A minibinder for a PPOX class F420-dependent oxidoreductase

The surface this binder covers spans strands, loops and helices, mixing aromatic and methionine side chains with polar and charged ones. It belongs to a PPOX class F420-dependent oxidoreductase from Nitrososphaeria. Every structure and outcome here is computed, with each edit's effect inferred from a predicted interface rather than measured.

The target, possibly a single domain: MSKEEIIDFLNQGTMTAKVSTASASGVPHVAPVWFMIDNNNNNNNESSRPKNRDDGDLVLVFTTSEKSVKAKQLLGNPKVSVCIDDQKPPYSFVIINGIAEIEHNPDHDVLLKYTTKLAEKYMGKENSERFGRRNAVEGELVVRIKPTKIIAQKNVSD

The starting 67-residue binder: SILGEAMRKVKEVFENADEADSDQEFQAYIMAEVQGESEEVKKMAIQLMLPYTKEELREIVKEYFEQ

Folding the sequences together gives this model.
């Protein structure tokens, strides 16, 4: 899959991200989460790089309770693996290995932006404001996953 | 019934999920649990979550199945 195909796959529909974390001693955990992507192109000095290379960073964003197993594990071990798969034939998937960066005590407006966009994606536009505001609570963290490796396969059963 | 199917799916989430997860994380679990159901059941699940926090919904589901 091209980068554009990966972005389109991750943005479409309501597939959850299956986020795998581990304690410092290696105890595994996996849970489905609502996610969105940021394509962080604006932080690169484009004048210093060839334009024909894709140097934009794909960043996955999800939110979680600071008290969750996944949050506690990420504090001790920021290494993460994520699977997003389409269970409809002909089956496609994206696997992202990455490093999690946790925004503790996020600014309310930053958190509200993410919770509202997540609610729009998974609950529909008509529900986005109410669930977005409800979910932007004290103790909700913003987790950003910076990919170190992406494995993507389209039309697996073809 | 549509209400009964939605209530059963919500009950299953409360039986299995990390209790420390946030309201948003429970909403994600509920929507994943109903994804194979009819559109009517999916809409009912959203309607059940709309007026209630995670803890309020937990009690409502418990009482629904204890009557």
């Amino acid at each position: 899959m091209s980068k554009e195909e990966i972005i389109d796959f991750l943005n479409q529909g309501t597939m959850t991200a299956k986020v795998s974390t581990a304690s410092a001693s290696g105890v595994p955990h996996v849970a489905p989460v609502w996610f969105m992507i940021d394509n962080n192109n604006n932080n690169n000095n484009e004048s210093s790089r060839p334009k024909n290379r894709d140097d934009g960073d794909l960043v996955l964003v999800f939110t979680t309770s600071e008290k969750s197993v996944k949050a506690k594990q990420l504090l001790g071990n920021p290494k993460v693996s994520v699977c997003i798969d389409d269970q409809k034939p002909p089956y496609s998937f994206v696997i992202i290995n990455g490093i999690a960066e946790i925004e503790h005590n996020p600014d309310h407006d930053v958190l509200l932006k993410y919770t509202t966009k997540l609610a729009e994606k998974y609950m529909g536009k008509e529900n986005s404001e109410r669930f977005g505001r409800r979910n932007a609570v004290e103790g909700e963290l913003v987790v950003r996953i910076k990919p170190t490796k992406i494995i993507a396969q389209k039309n697996v059963s073809d | 019934s549509i209400l009964g199917e939605a209530m059963r799916k919500v009950k299953e989430v409360f039986e299995n999920a990390d209790e420390a997860d946030s309201d948003q994380e429970f909403q994600a679990y509920i929507m994943a649990e109903v994804q194979g159901e009819s559109e009517e059941v999916k809409k009912m699940a959203i309607q059940l979550m709309l007026p209630y926090t995670k803890e309020e919904l937990r009690e409502i589901v418990k009482e629904y199945f204890e009557q």

Each design edits the best design so far and is compared with it.

Gln24, in the binder's second helix, rests against the target's Trp34 and Asn135 and hydrogen-bonds to Thr63. With Q24T, which way would binding move?

Sharply downward, by prediction. Threonine bonds to the target's Asn135 and Glu140 but loses Trp34 and Thr63, probably for lack of reach.

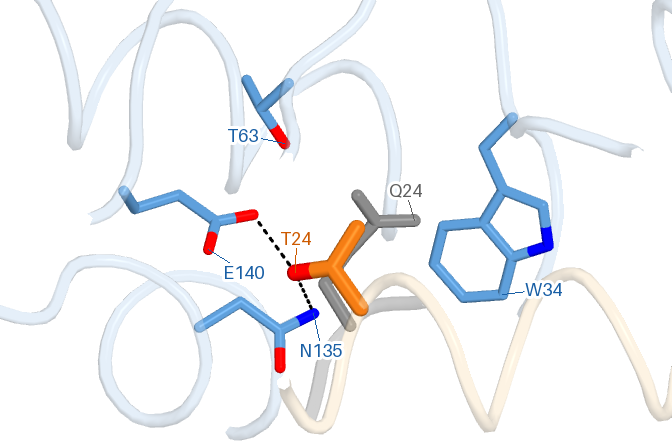
Q24T near Trp34, Thr63, Asn135 and Glu140, with the old side chain gray, the new one orange and target residues blue. The close-ups each come from a single predicted structure, whose polar contacts are dashed; the discussion ignores those that don't recur across predictions.

The binder's Pro51, in a loop, only grazes the target's Arg134. How does binding shift, if at all, with P51S?

Predicted binding hardly shifts, and proline stays. Serine makes no lasting target contact, but there is little to lose.

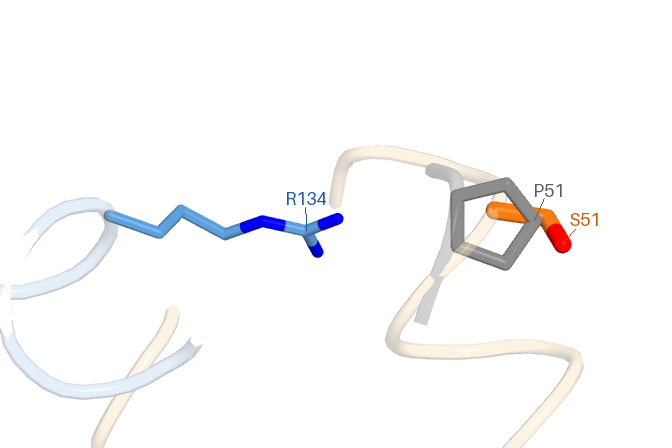
P51S near the target's Arg134.

Is Q24W, replacing the binder glutamine that meets the target's Trp34, Thr63 and Asn135, likely to make the binder stickier?

No, it is predicted to be far less sticky. Tryptophan keeps those partners and adds Thr115, Leu118 and Ala119. However, the binder's Gln27 loses the target's Phe131 and Asn135, and its Ile46 loses Met123, suggesting that the bulky ring dislodges its neighbors.

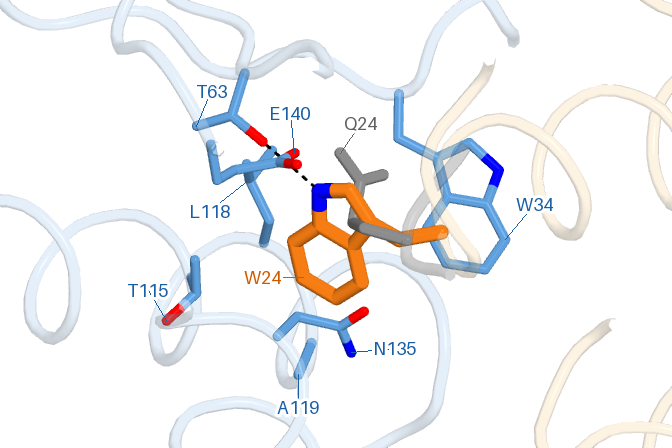
Q24W among Trp34, Thr63, Thr115, Leu118, Ala119 and Asn135.

The binder's loop residue Asp18 bonds to the backbone of the target's Val69, while Gln24 holds Thr63. Is D18L+Q24N a good or bad idea?

A very bad one in the prediction, which finds no reliable placement for the binder. Leucine cannot make aspartate's hydrogen bond and asparagine is shorter than glutamine, so either could be responsible.

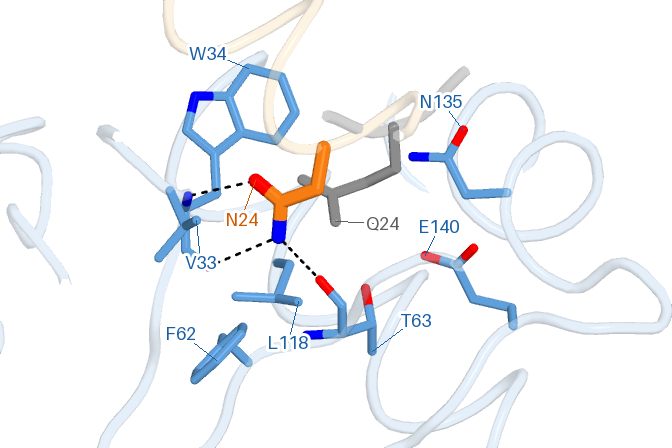
Q24N near Trp34, Thr63, Asn135 and Glu140.

Met31, in the binder's second helix, leans against the target's Met123. Would passing over M31F mean missing a better binder?

Yes, it is predicted to bind better and becomes the best design so far. Phenylalanine keeps Met123 and adds Thr14, Trp34 and Tyr122, although the binder's Met49 loses Met123 and Phe131. The flat ring probably fills this largely hydrophobic pocket more fully.

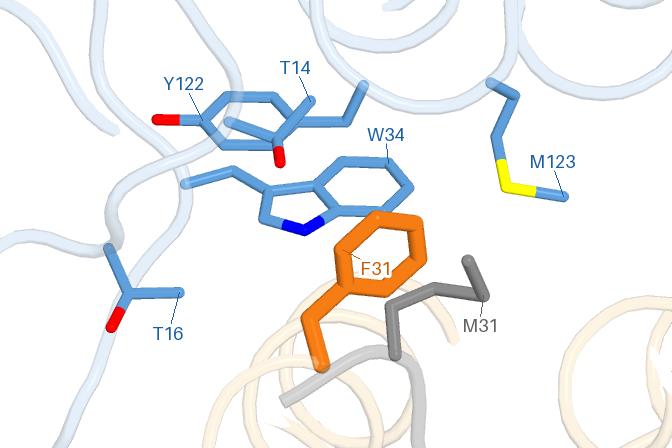
M31F among Thr14, Thr16, Trp34, Tyr122 and Met123.

The binder's Asp18 touches the target's Val69, and its second-helix Glu25 bonds to Thr64 and the Ser65 backbone while forming a salt bridge with Lys70. What does D18S+E25A do?

It severely impairs predicted binding. Neither new residue keeps hold of the target, and the binder's Ala20 and Asp21 lose their partners too. Removing both carboxylates seems to release this polar stretch, though their shares cannot be separated.

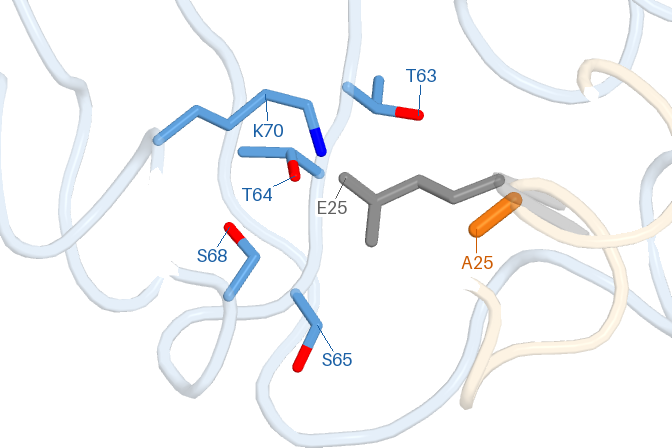
E25A near Thr64, Ser65 and Lys70.

Besides that Glu25 network, the binder has third-helix Leu50 against the target's Phe131, its backbone bonded to Arg130 and Arg134. Where would E25D+L50V take binding?

Upward, by prediction, so both edits join M31F in the best design so far. Aspartate preserves glutamate's contacts. Valine keeps Phe131 and Arg134 and rests against Arg130 instead of bonding to it, while the binder's Met49 regains Phe131. Shorter side chains may seat the binder more snugly, but neither edit can be credited alone.

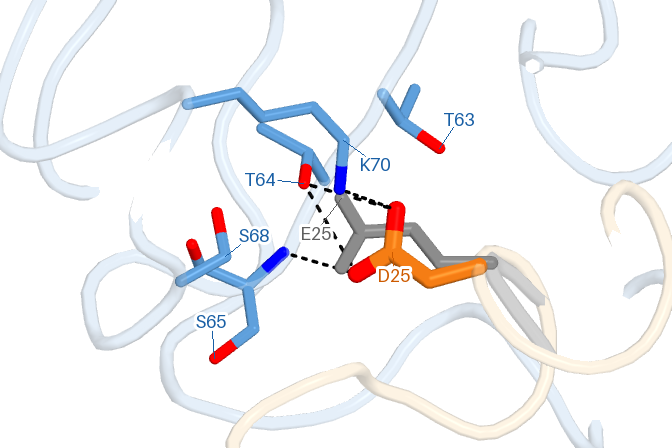
E25D near Thr64, Ser65 and Lys70.

How does binding shift when P51K replaces the binder proline that brushes the target's Arg134?

It shifts downward in the model. Lysine finds no steady partner, and the binder's Met49 and Val50 lose contacts, although its Asp23 gains a salt bridge to Arg134. Since serine is tolerated here, the trouble may be positive charge near the target's arginines.

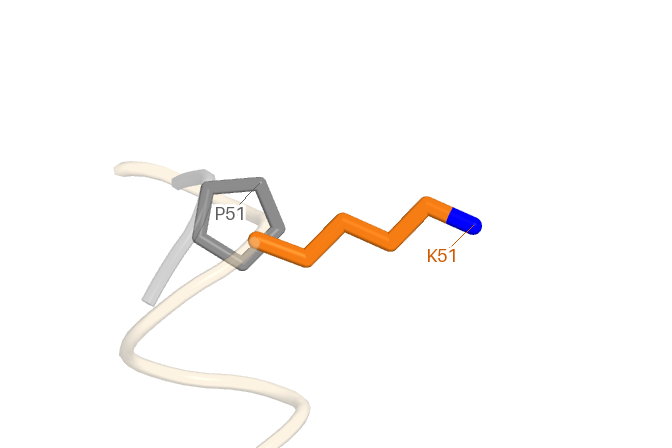
Close-up of P51K.

The binder's Asp25 holds the target's Thr64, Ser65 and Lys70, while Gln35, further along the helix, skims Gln87. Is D25N+Q35R likely to be stickier?

No, it is expected to be less sticky. Asparagine retains only a hydrogen bond to Lys70. Arginine engages the target's Asp85 and Gln87 but sits near the like-charged Lys18. Either the thinned network or that repulsion could explain the decline.

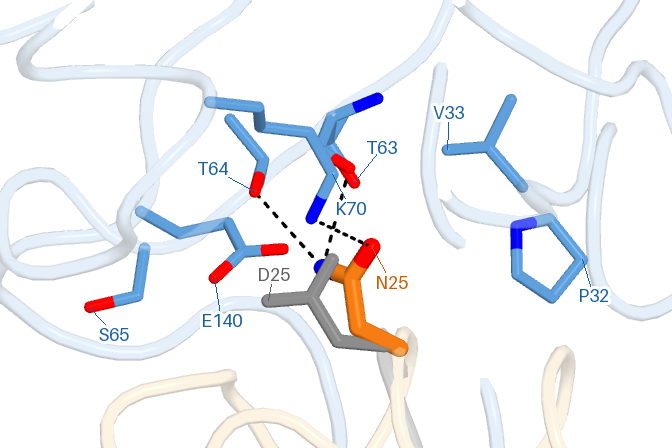
D25N near Thr64, Ser65, Lys70 and Glu140.

The binder's Phe31 nestles among the target's Thr14, Trp34, Tyr122 and Met123. Is F31W a good or bad idea?

A bad one, with a steep predicted drop. Tryptophan hydrogen-bonds to Thr14 but loses Met123, and the binder's Gln24 comes off Trp34. The larger ring probably overfills the pocket.

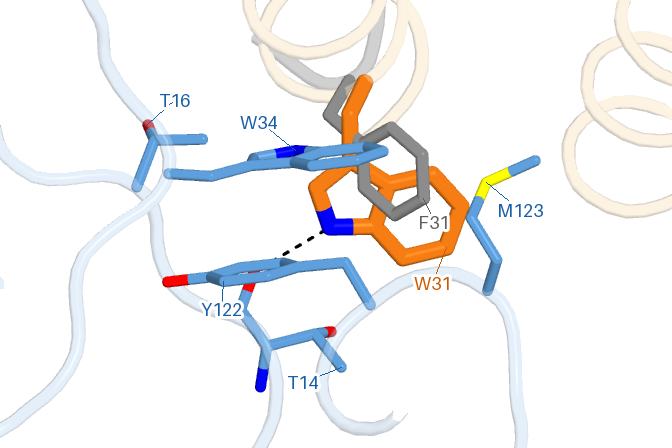
F31W among Thr14, Trp34, Tyr122 and Met123.

Tyr52, in a binder loop, bonds through its backbone to the target's Arg134. Would skipping Y52W mean missing a better binder?

No, predicted binding is about the same, and tyrosine stays. The bond persists, as expected of one that does not use the side chain.

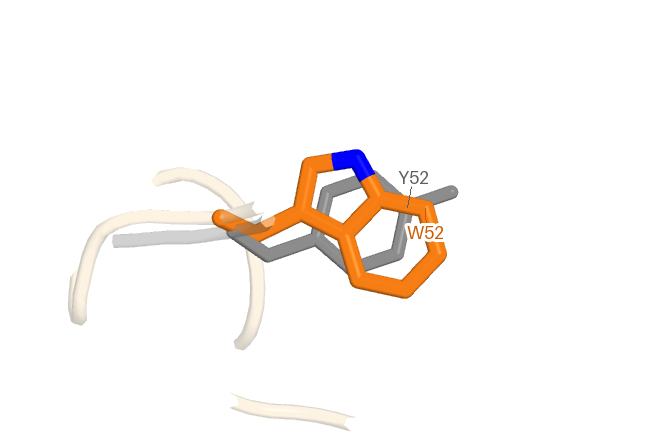
Close-up of Y52W.

What does D25L+F31I do, replacing both the binder's acid at the target's Lys70 and its ring beside Trp34 and Tyr122?

It badly impairs predicted binding, leaving no trustworthy bound arrangement. Leucine cannot form a salt bridge and branched isoleucine is a poor mimic of a flat ring, so both may contribute.

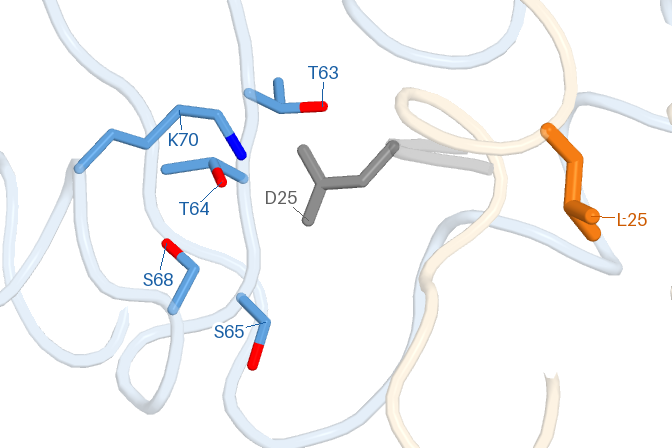
D25L near Thr64, Ser65 and Lys70, with the variant laid onto the earlier design's pose.

If F31M returns methionine to the binder position touching the target's Thr14, Trp34, Tyr122 and Met123, which way would binding move?

Far downward, by prediction. Methionine reaches only Thr16 and Tyr122, supporting the idea that this pocket suits a phenyl ring.

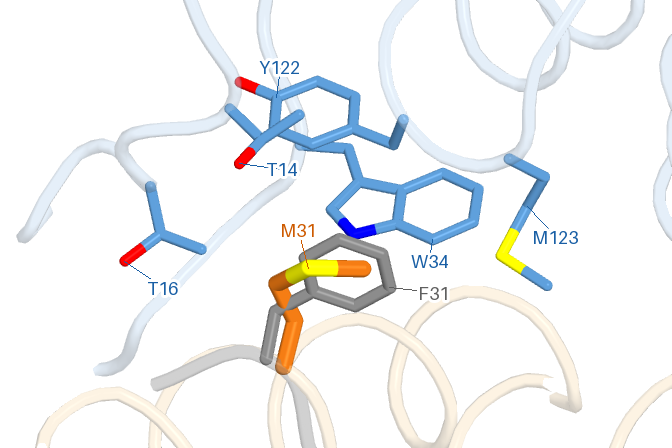
F31M among Thr14, Thr16, Trp34, Tyr122 and Met123.

The binder's second-helix Gln27 lies against the target's Trp34 and Phe131 and bonds to Asn135, while Phe31 occupies its pocket. How does binding shift with Q27I+F31W?

The modelled shift is steeply downward. Isoleucine keeps the aromatic contacts but cannot bond to Asn135, and the binder's Gln24 loses Trp34 and Thr63. Tryptophan again misses Met123 and is costly alone, so isoleucine's own effect is unclear.

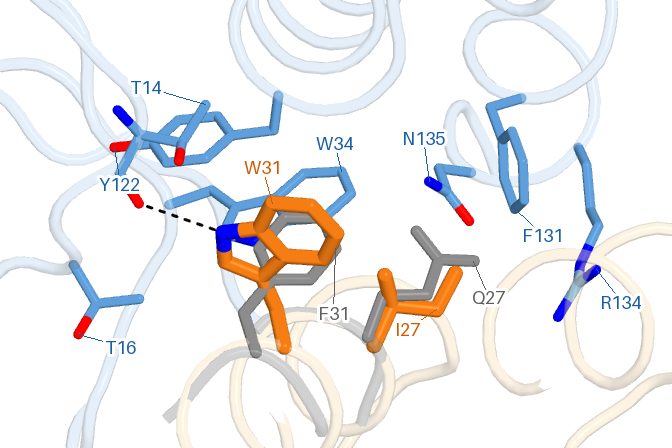
Q27I+F31W near Thr14, Trp34, Tyr122, Phe131 and Asn135.

The binder's loop residue Ser22 touches the target's Ser65 and bonds to Glu140, and its third-helix Ile46 meets Met123. Is S22I+I46L likely to be stickier?

No, it is predicted to be much less sticky. The binder settles differently, with neither new residue in steady contact. Losing serine's hydroxyl may matter, but so may reshaping position 46.

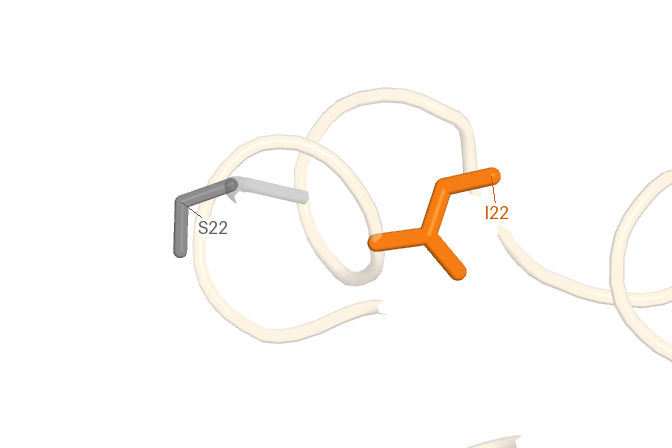
S22I, with the old binder laid onto the new pose.

The binder's loop residue Ala20 touches the target's Lys67 and bonds through its backbone to Ser65, while Gln27 meets Trp34, Phe131 and Asn135. Is A20E+Q27R a good or bad idea?

A bad one, as predicted binding falls sharply. Glutamate keeps alanine's contacts. Arginine loses the Asn135 bond and sits near the target's Arg134, while the binder's Met49 loses Phe131 and Arg134. Repulsion is plausible, though the edits are not tested separately.

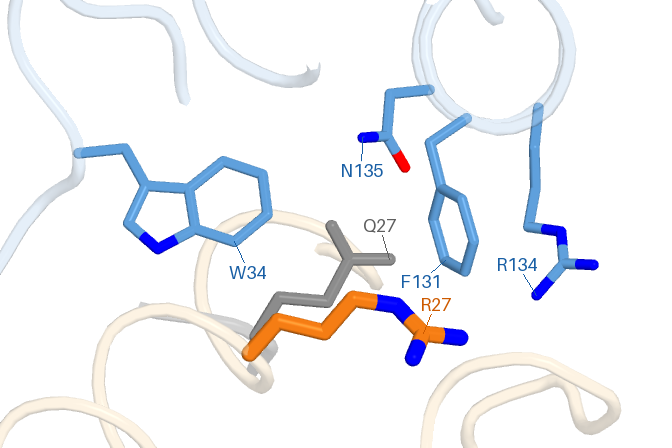
Q27R near Trp34, Phe131, Arg134 and Asn135.

The best design overall carries E25D+M31F+L50V. It has a confidently modelled interface and is predicted to bind far better than the start.

Its sequence: SILGEAMRKVKEVFENADEADSDQDFQAYIFAEVQGESEEVKKMAIQLMVPYTKEELREIVKEYFEQ

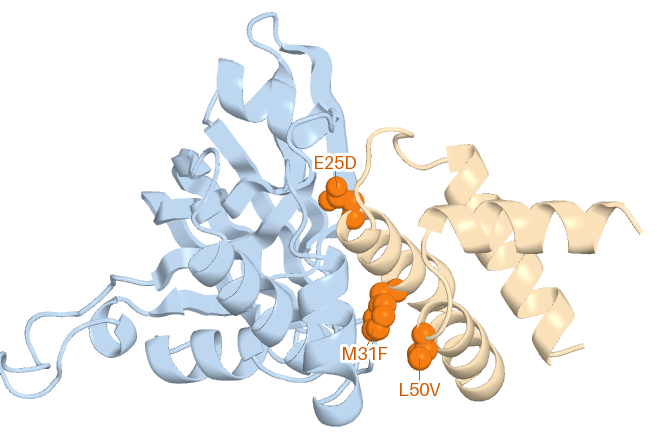
The final complex, with the target pale blue, the binder pale orange and side chains that differ from the start as orange spheres.

What does this target want from a binder? The predictions favor phenylalanine at binder position 31, where methionine and tryptophan both do much worse, and glutamine at 24, spanning the target's Trp34, Thr63 and Asn135. With support only from paired edits, they also favor glutamine at 27 for Asn135 and a polar stretch of Asp18, Ser22 and an acid at 25, facing Val69, Glu140 and Lys70 respectively.

Hydrophobic side chains at binder positions 46, 49 and 50 cover the target's Met123 and Phe131, and the best predicted combination pairs Val50 with Asp25. Positions 51 and 52 allow some variation. The predictions argue against oversized rings at 24 and 31, stripping the polar stretch of its bonding groups, and, more tentatively, placing positive charge near the target's Arg134.